Designing a minibinder against L-fucose mutarotase

A surface that mixes charged, polar and hydrophobic side chains poses a chemical problem: a binder must cover the greasy parts without burying charges that lack partners. Here the surface belonged to L-fucose mutarotase from Eubacteriales, and the binder had 64 residues. All structures and effects on binding below came from prediction, with none tested in a laboratory.

Target sequence, possibly a single domain: MLKKISPVINPELIKVLMEMGHTDEIVICDGNMPACSLGKRVVRLDGHGVPEILKAVLEYLPLDPTTEQPAALCAWDGPKADIWDVYKDIILQSEEAPKFKNGFRMLPPAEFNEAVKNAYCLVTTSEKALAANIILKKGLL

Starting binder: GPPDVDSLEVRRLYAKIRVRRIALERGDPGLAASHALTEEEARVAASWSEEDFRRIREALRRIQ

Structure prediction before any mutation:
């Protein structure tokens, strides 16, 4: 553990967050995401939920100010997933809130899957909520 | 007077309260503990009426 670094940020995650460039994307995956089948790079944070990891990542990862909706979710035909409001609240508590003024980019499933395959890194979790994957686009400092 | 629903500080406090409530409902004590209110935050939240909470909630719903 280090001073000033969230305890959930492990060495692999901090490495990934530093390596990402402007517009690279990171996916924080729910427990059902086939991360090892789809991901270019996989960081394992099993035992955690997505909200805790999202909060920690946003302490270090700037969101892209040049994209209208730098946070993306997978749209589906069903009702809005309850956990999406938790993500909104966490983003609005962060210093990145000004970049979230236009809400989430809601991607159709095929487009979401392509974004997942193209992401720099997928972070695994043990999140039990369905439709709980979130994509973040890295910005500038 | 009533809280300014467009204030970043007001929105952040409301969001913190809501995440803490949901974390407790989900049985996620770590997330709930990380959203513990300070004494000042608790005093501000205690000053909000039911209508104040409703107005802030509606402002946040308009984001997506």

Each mutant altered the binder and was compared with the reference, the best design up to that point. The first reference had no reliably modelled position on the target.

1. R18S shortened an arginine in the first helix that had no assignable contacts. The mutant seemed, by prediction, to bind less strongly than the reference. It too lacked a dependable pose, so contacts offered no explanation.

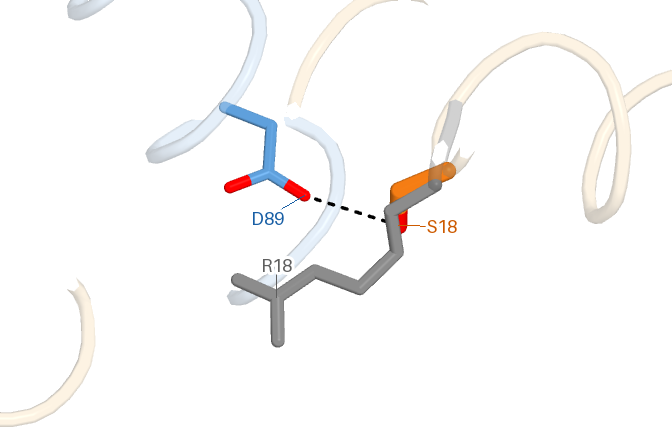
R18S near target D89, with the old side chain gray, the new one orange and target residues blue. These views use one predicted model apiece and draw its polar contacts as dashes; the discussion ignores those that don't recur across predictions.

2. R26A trimmed another arginine of that helix, its partners likewise unknown. Predicted binding diminished. The placement remained uncertain, and the starting design stayed the reference.

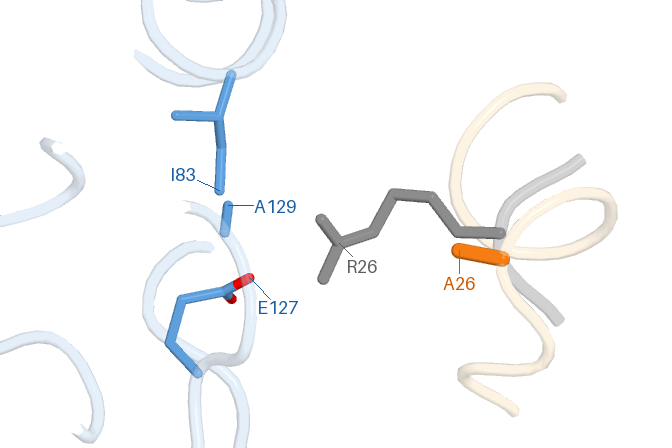
R26A with target I83, E127 and A129.

3. R12Q made a third unplaced arginine of the first helix neutral. Computed affinity was similar to that of the reference, which was kept. With neither design convincingly docked, this said little about the position.

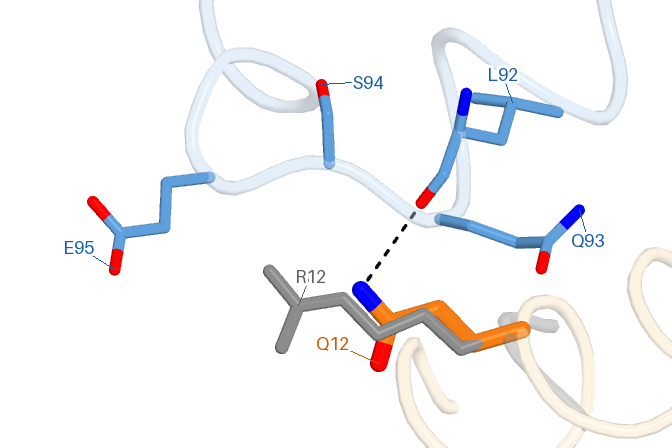
R12Q with target L92, Q93, S94 and E95.

4. Q64V replaced the C-terminal glutamine, which had no established contacts. The prediction read as a gain in affinity, and this mutant became the reference. A credible pose appeared, with V64 against target N102 and G103 and its backbone hydrogen-bonded to target K88. A compact hydrophobic residue may have helped the tail settle.

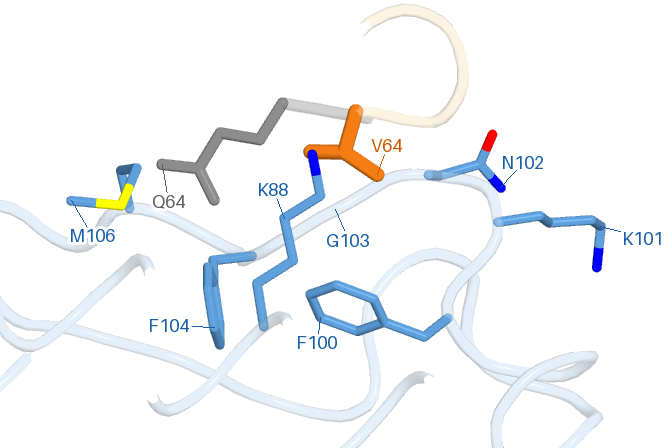
Q64V with target K88, N102, G103 and neighboring residues.

5. D28N neutralized a loop aspartate that lay near the like charge of target E52. The mutant appeared to bind far less strongly in the model and was discarded. It lost its defined pose. Relieving repulsion should have helped, so the contacts did not explain this result.

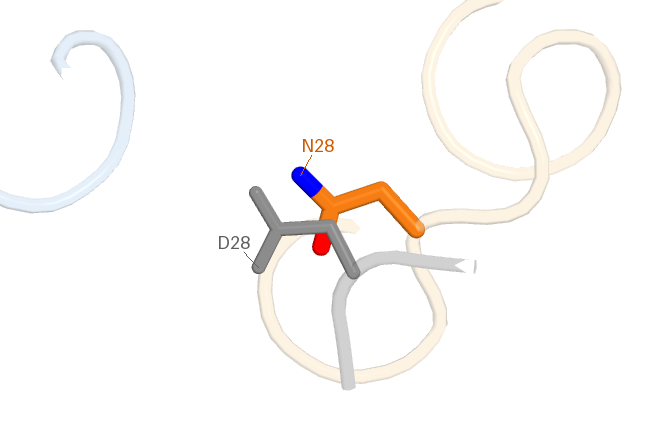
D28N, with no target residue close enough to draw.

6. V19K put a charge in the first helix, where valine had rested against target V86, D89 and I90. Predicted binding was greatly diminished, and V19 stayed. No reliable pose survived. Although an aspartate was nearby, a long, charged lysine probably suited this largely hydrophobic spot poorly.

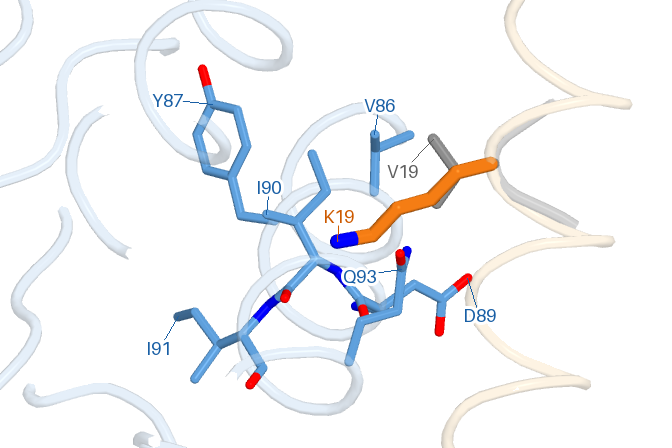
V19K laid onto the reference pose, with target V86, D89, I90 and their neighbors.

7. R26T/L31A changed an arginine that formed a salt bridge with target E127 and a second-helix leucine that touched target P51 and E52. Computed affinity was far lower, and neither change was kept. The binder could no longer be placed with confidence. Losing the ion pair, the leucine's hydrophobic contact or both could have been responsible.

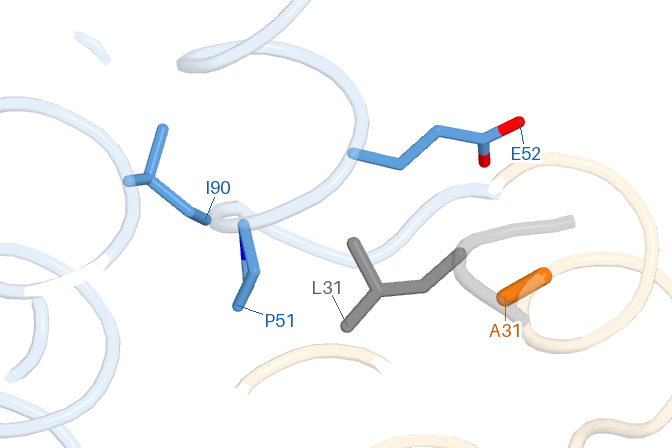
L31A laid onto the reference pose, with target P51, E52 and I90.

8. R18S/H35F replaced an arginine salt-bridged to target D89 and a second-helix histidine that lay against target K55 and hydrogen-bonded to target Q93. The prediction pointed to a large gain in affinity, and both changes were carried forward. S18 hydrogen-bonded to D89, while F35 contacted K55, Q93 and now target I90. Binder L8, R12 and A15 gained contacts with target P98, E95 and L92, respectively. Binder K16 left Q93, V19 left target V86, and D28 was no longer near target E52.

Phenylalanine plausibly covered the hydrophobic I90 better, while serine may have let the first helix reseat. R18S alone had fared worse in the starting design, but H35F was never tried alone, so the credit belonged to the pair.

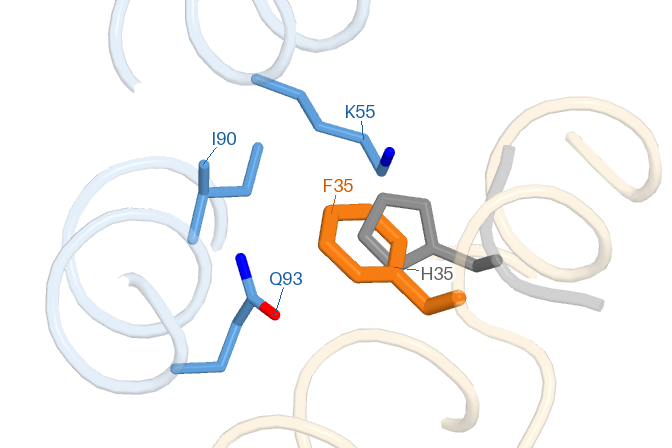
H35F with target K55, I90 and Q93.

9. E9A removed a first-helix glutamate that made no persistent target contact. The mutant seemed to bind about as strongly in the model, and the reference stood. Alanine found no steady partner either, consistent with a position outside the interface.

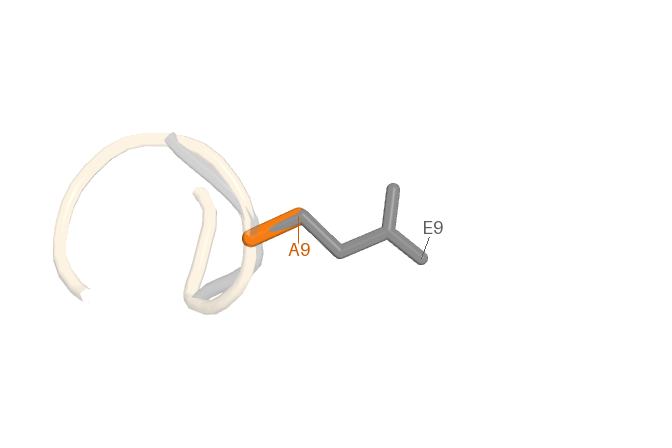
E9A, with no target residue within drawing range.

10. R26A/V64Q altered an arginine now lying against target I83 and a valine touching target G103. Predicted binding was sharply diminished, and the pair was dropped. The pose became uncertain. R26A had already been unfavorable alone, which made it a suspect, but this mutant could not separate the two changes.

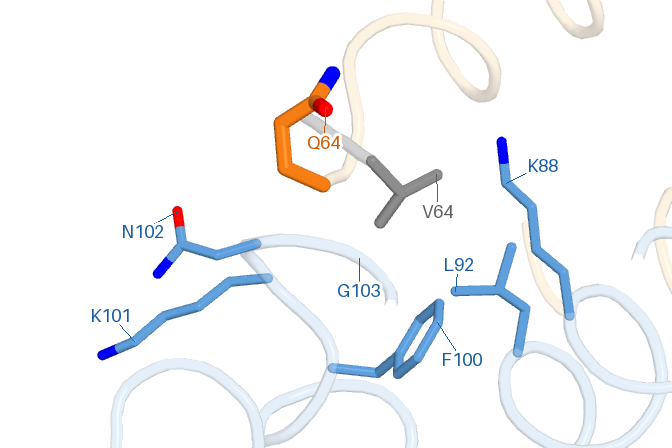
V64Q with target K88, F100, G103 and neighboring residues.

11. I22T replaced a first-helix isoleucine that only grazed target D85, V86 and D89. Computed affinity was higher, making this the new reference. T22 sat against V86. Threonine kept a methyl group for that contact, and its smaller, more polar side chain probably suited the flanking aspartates better.

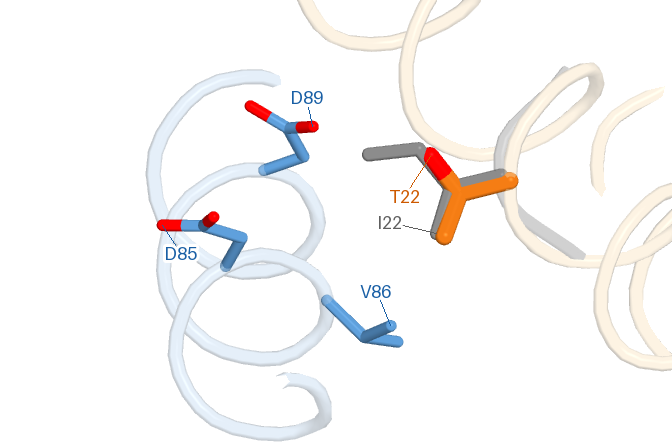
I22T with target D85, V86 and D89.

12. L31K/F35Q changed two second-helix residues: the leucine on target P51 and the phenylalanine on target K55, I90 and Q93. The prediction indicated a large loss in affinity, so both original residues stayed. No trustworthy pose remained. Making both side chains polar likely dismantled a hydrophobic patch, though their separate shares were unknown.

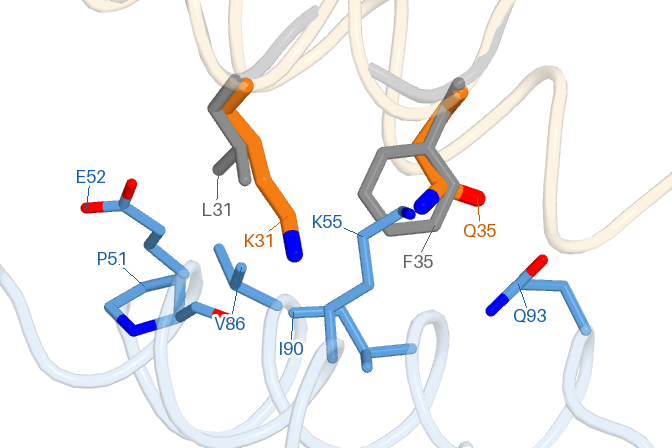
L31K/F35Q laid onto the reference pose, with target P51, K55, I90, Q93 and their neighbors.

13. I63E made acidic a tail isoleucine that touched target K101. The mutant appeared to bind less strongly in the model and was set aside. E63 hydrogen-bonded to target K88 through its backbone, without forming a salt bridge. Elsewhere, binder R12 bonded to the backbone of target L92, K16 touched target Q93, and R26 paired with target E127. However, binder L8, R12 and A15 lost their respective contacts with target P98, E95 and Q93. The new polar links apparently did not repay the lost packing.

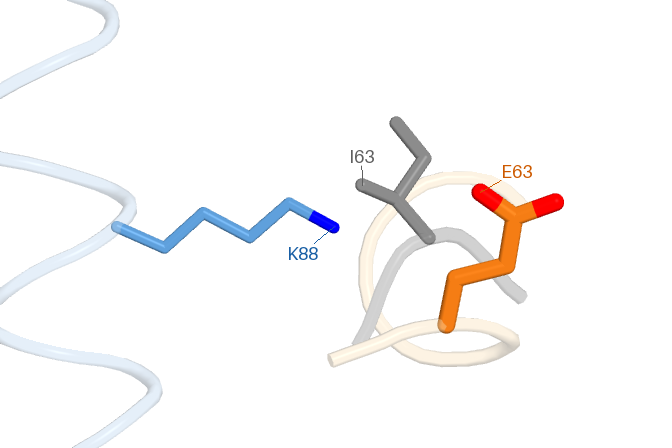
I63E with target K88, the old binder laid onto the new pose.

14. R12S shortened an arginine that hydrogen-bonded to the backbone of target Q93 and S94 and lay along target Q93 and E95. Predicted binding was greatly diminished, and R12 was retained. Serine kept only the bond to Q93, probably lacking the reach for the rest. The earlier indifference to R12Q had come before the binder had a settled pose.

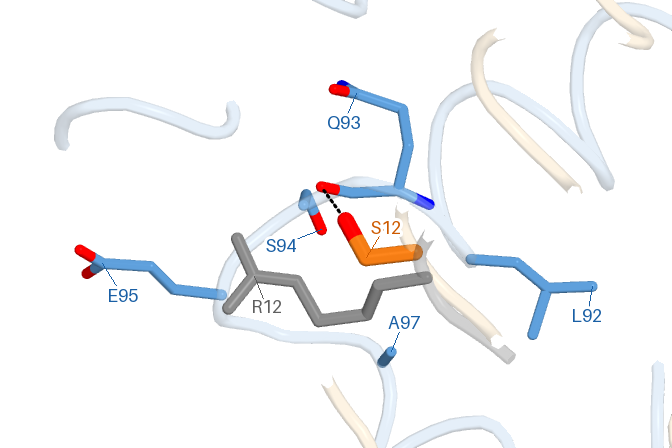
R12S with target Q93, S94, E95 and their neighbors.

15. R26F put an aromatic ring in place of the arginine contacting target I83. Computed affinity was lower, leaving the reference unchanged. F26 touched target V86 instead. Arginine's combination of a long chain and a positive tip may have suited this partly acidic area, as every mutant replacing it had fared worse.

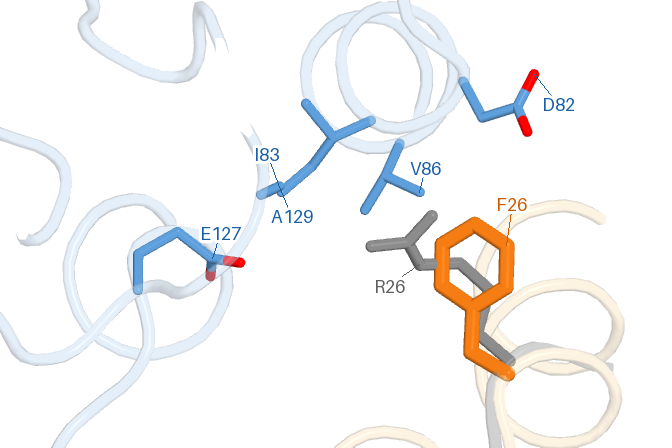
R26F with target D82, I83, V86, E127 and A129.

16. L31Y enlarged the leucine resting on target P51. The prediction read as a large loss in affinity, and L31 stayed. The binder no longer docked reliably. Tyrosine may have been too bulky or too polar. Together with the paired mutants containing alanine or lysine here, this suggested a need for a medium-sized aliphatic side chain.

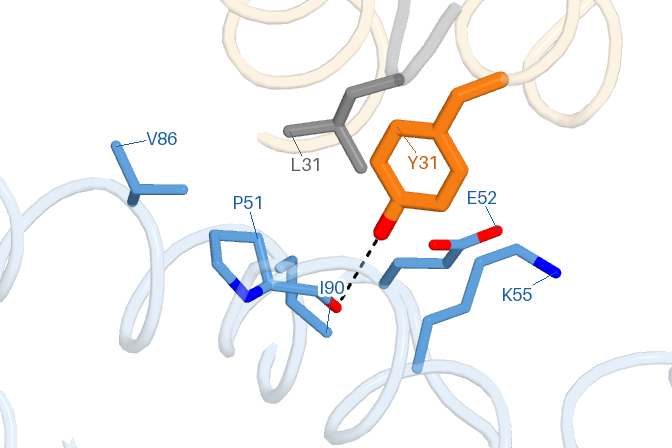
L31Y with target P51, E52, K55, V86 and I90.

17. V64Q restored the terminal glutamine, where valine now contacted target K88, F100 and G103. The mutant seemed, by prediction, to bind more strongly and became the reference. Q64 only brushed target K88, G103 and F104, while binder I63 gained contact with K88. Valine may have helped the early pose yet become dispensable once the helices were better seated, leaving I63 to hold the tail. This also cast more suspicion on R26A in mutant 10, although that background lacked I22T.

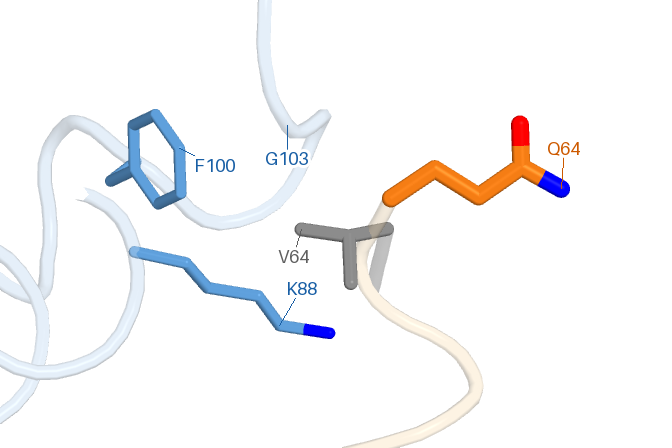
V64Q with target K88, F100 and G103.

The best design overall carried R18S/I22T/H35F. It had a confidently modelled interface and was predicted to bind far better than the start.

Final binder: GPPDVDSLEVRRLYAKISVRRTALERGDPGLAASFALTEEEARVAASWSEEDFRRIREALRRIQ

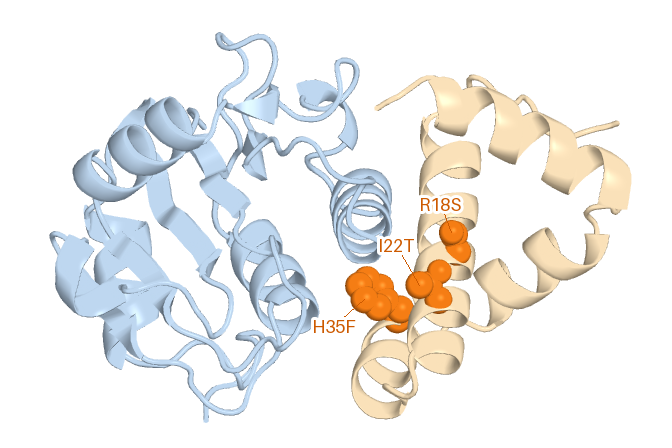
The final complex, with the target pale blue, the binder pale orange and side chains differing from the start as orange spheres.

The predictions favored a hydrophobic center with polar contacts around it. On the second helix, that meant leucine at binder position 31 against target P51, and phenylalanine at 35 across target K55, I90 and Q93. On the first helix, it meant a compact, uncharged V19 against target D89 and I90, and a long R12 reaching the backbone of target Q93 and S94. Small polar residues suited positions 18 and 22 near target D89 and V86, although S18 was favored only together with F35. In the tail, the hydrophobic I63 lay against target K88 and F100, and the backbones of binder L60 and I63 hydrogen-bonded to K88. Binder L8, A15 and S34 added contacts that were never tested directly.

The predictions disfavored lysine at 19, glutamate at 63, serine at 12, tyrosine at 31, and making 31 and 35 polar together. They also favored keeping binder R26 and D28, even though neither appeared among the final contacts. Position 9 tolerated alanine, and the preferred residue at 64 depended on the rest of the interface.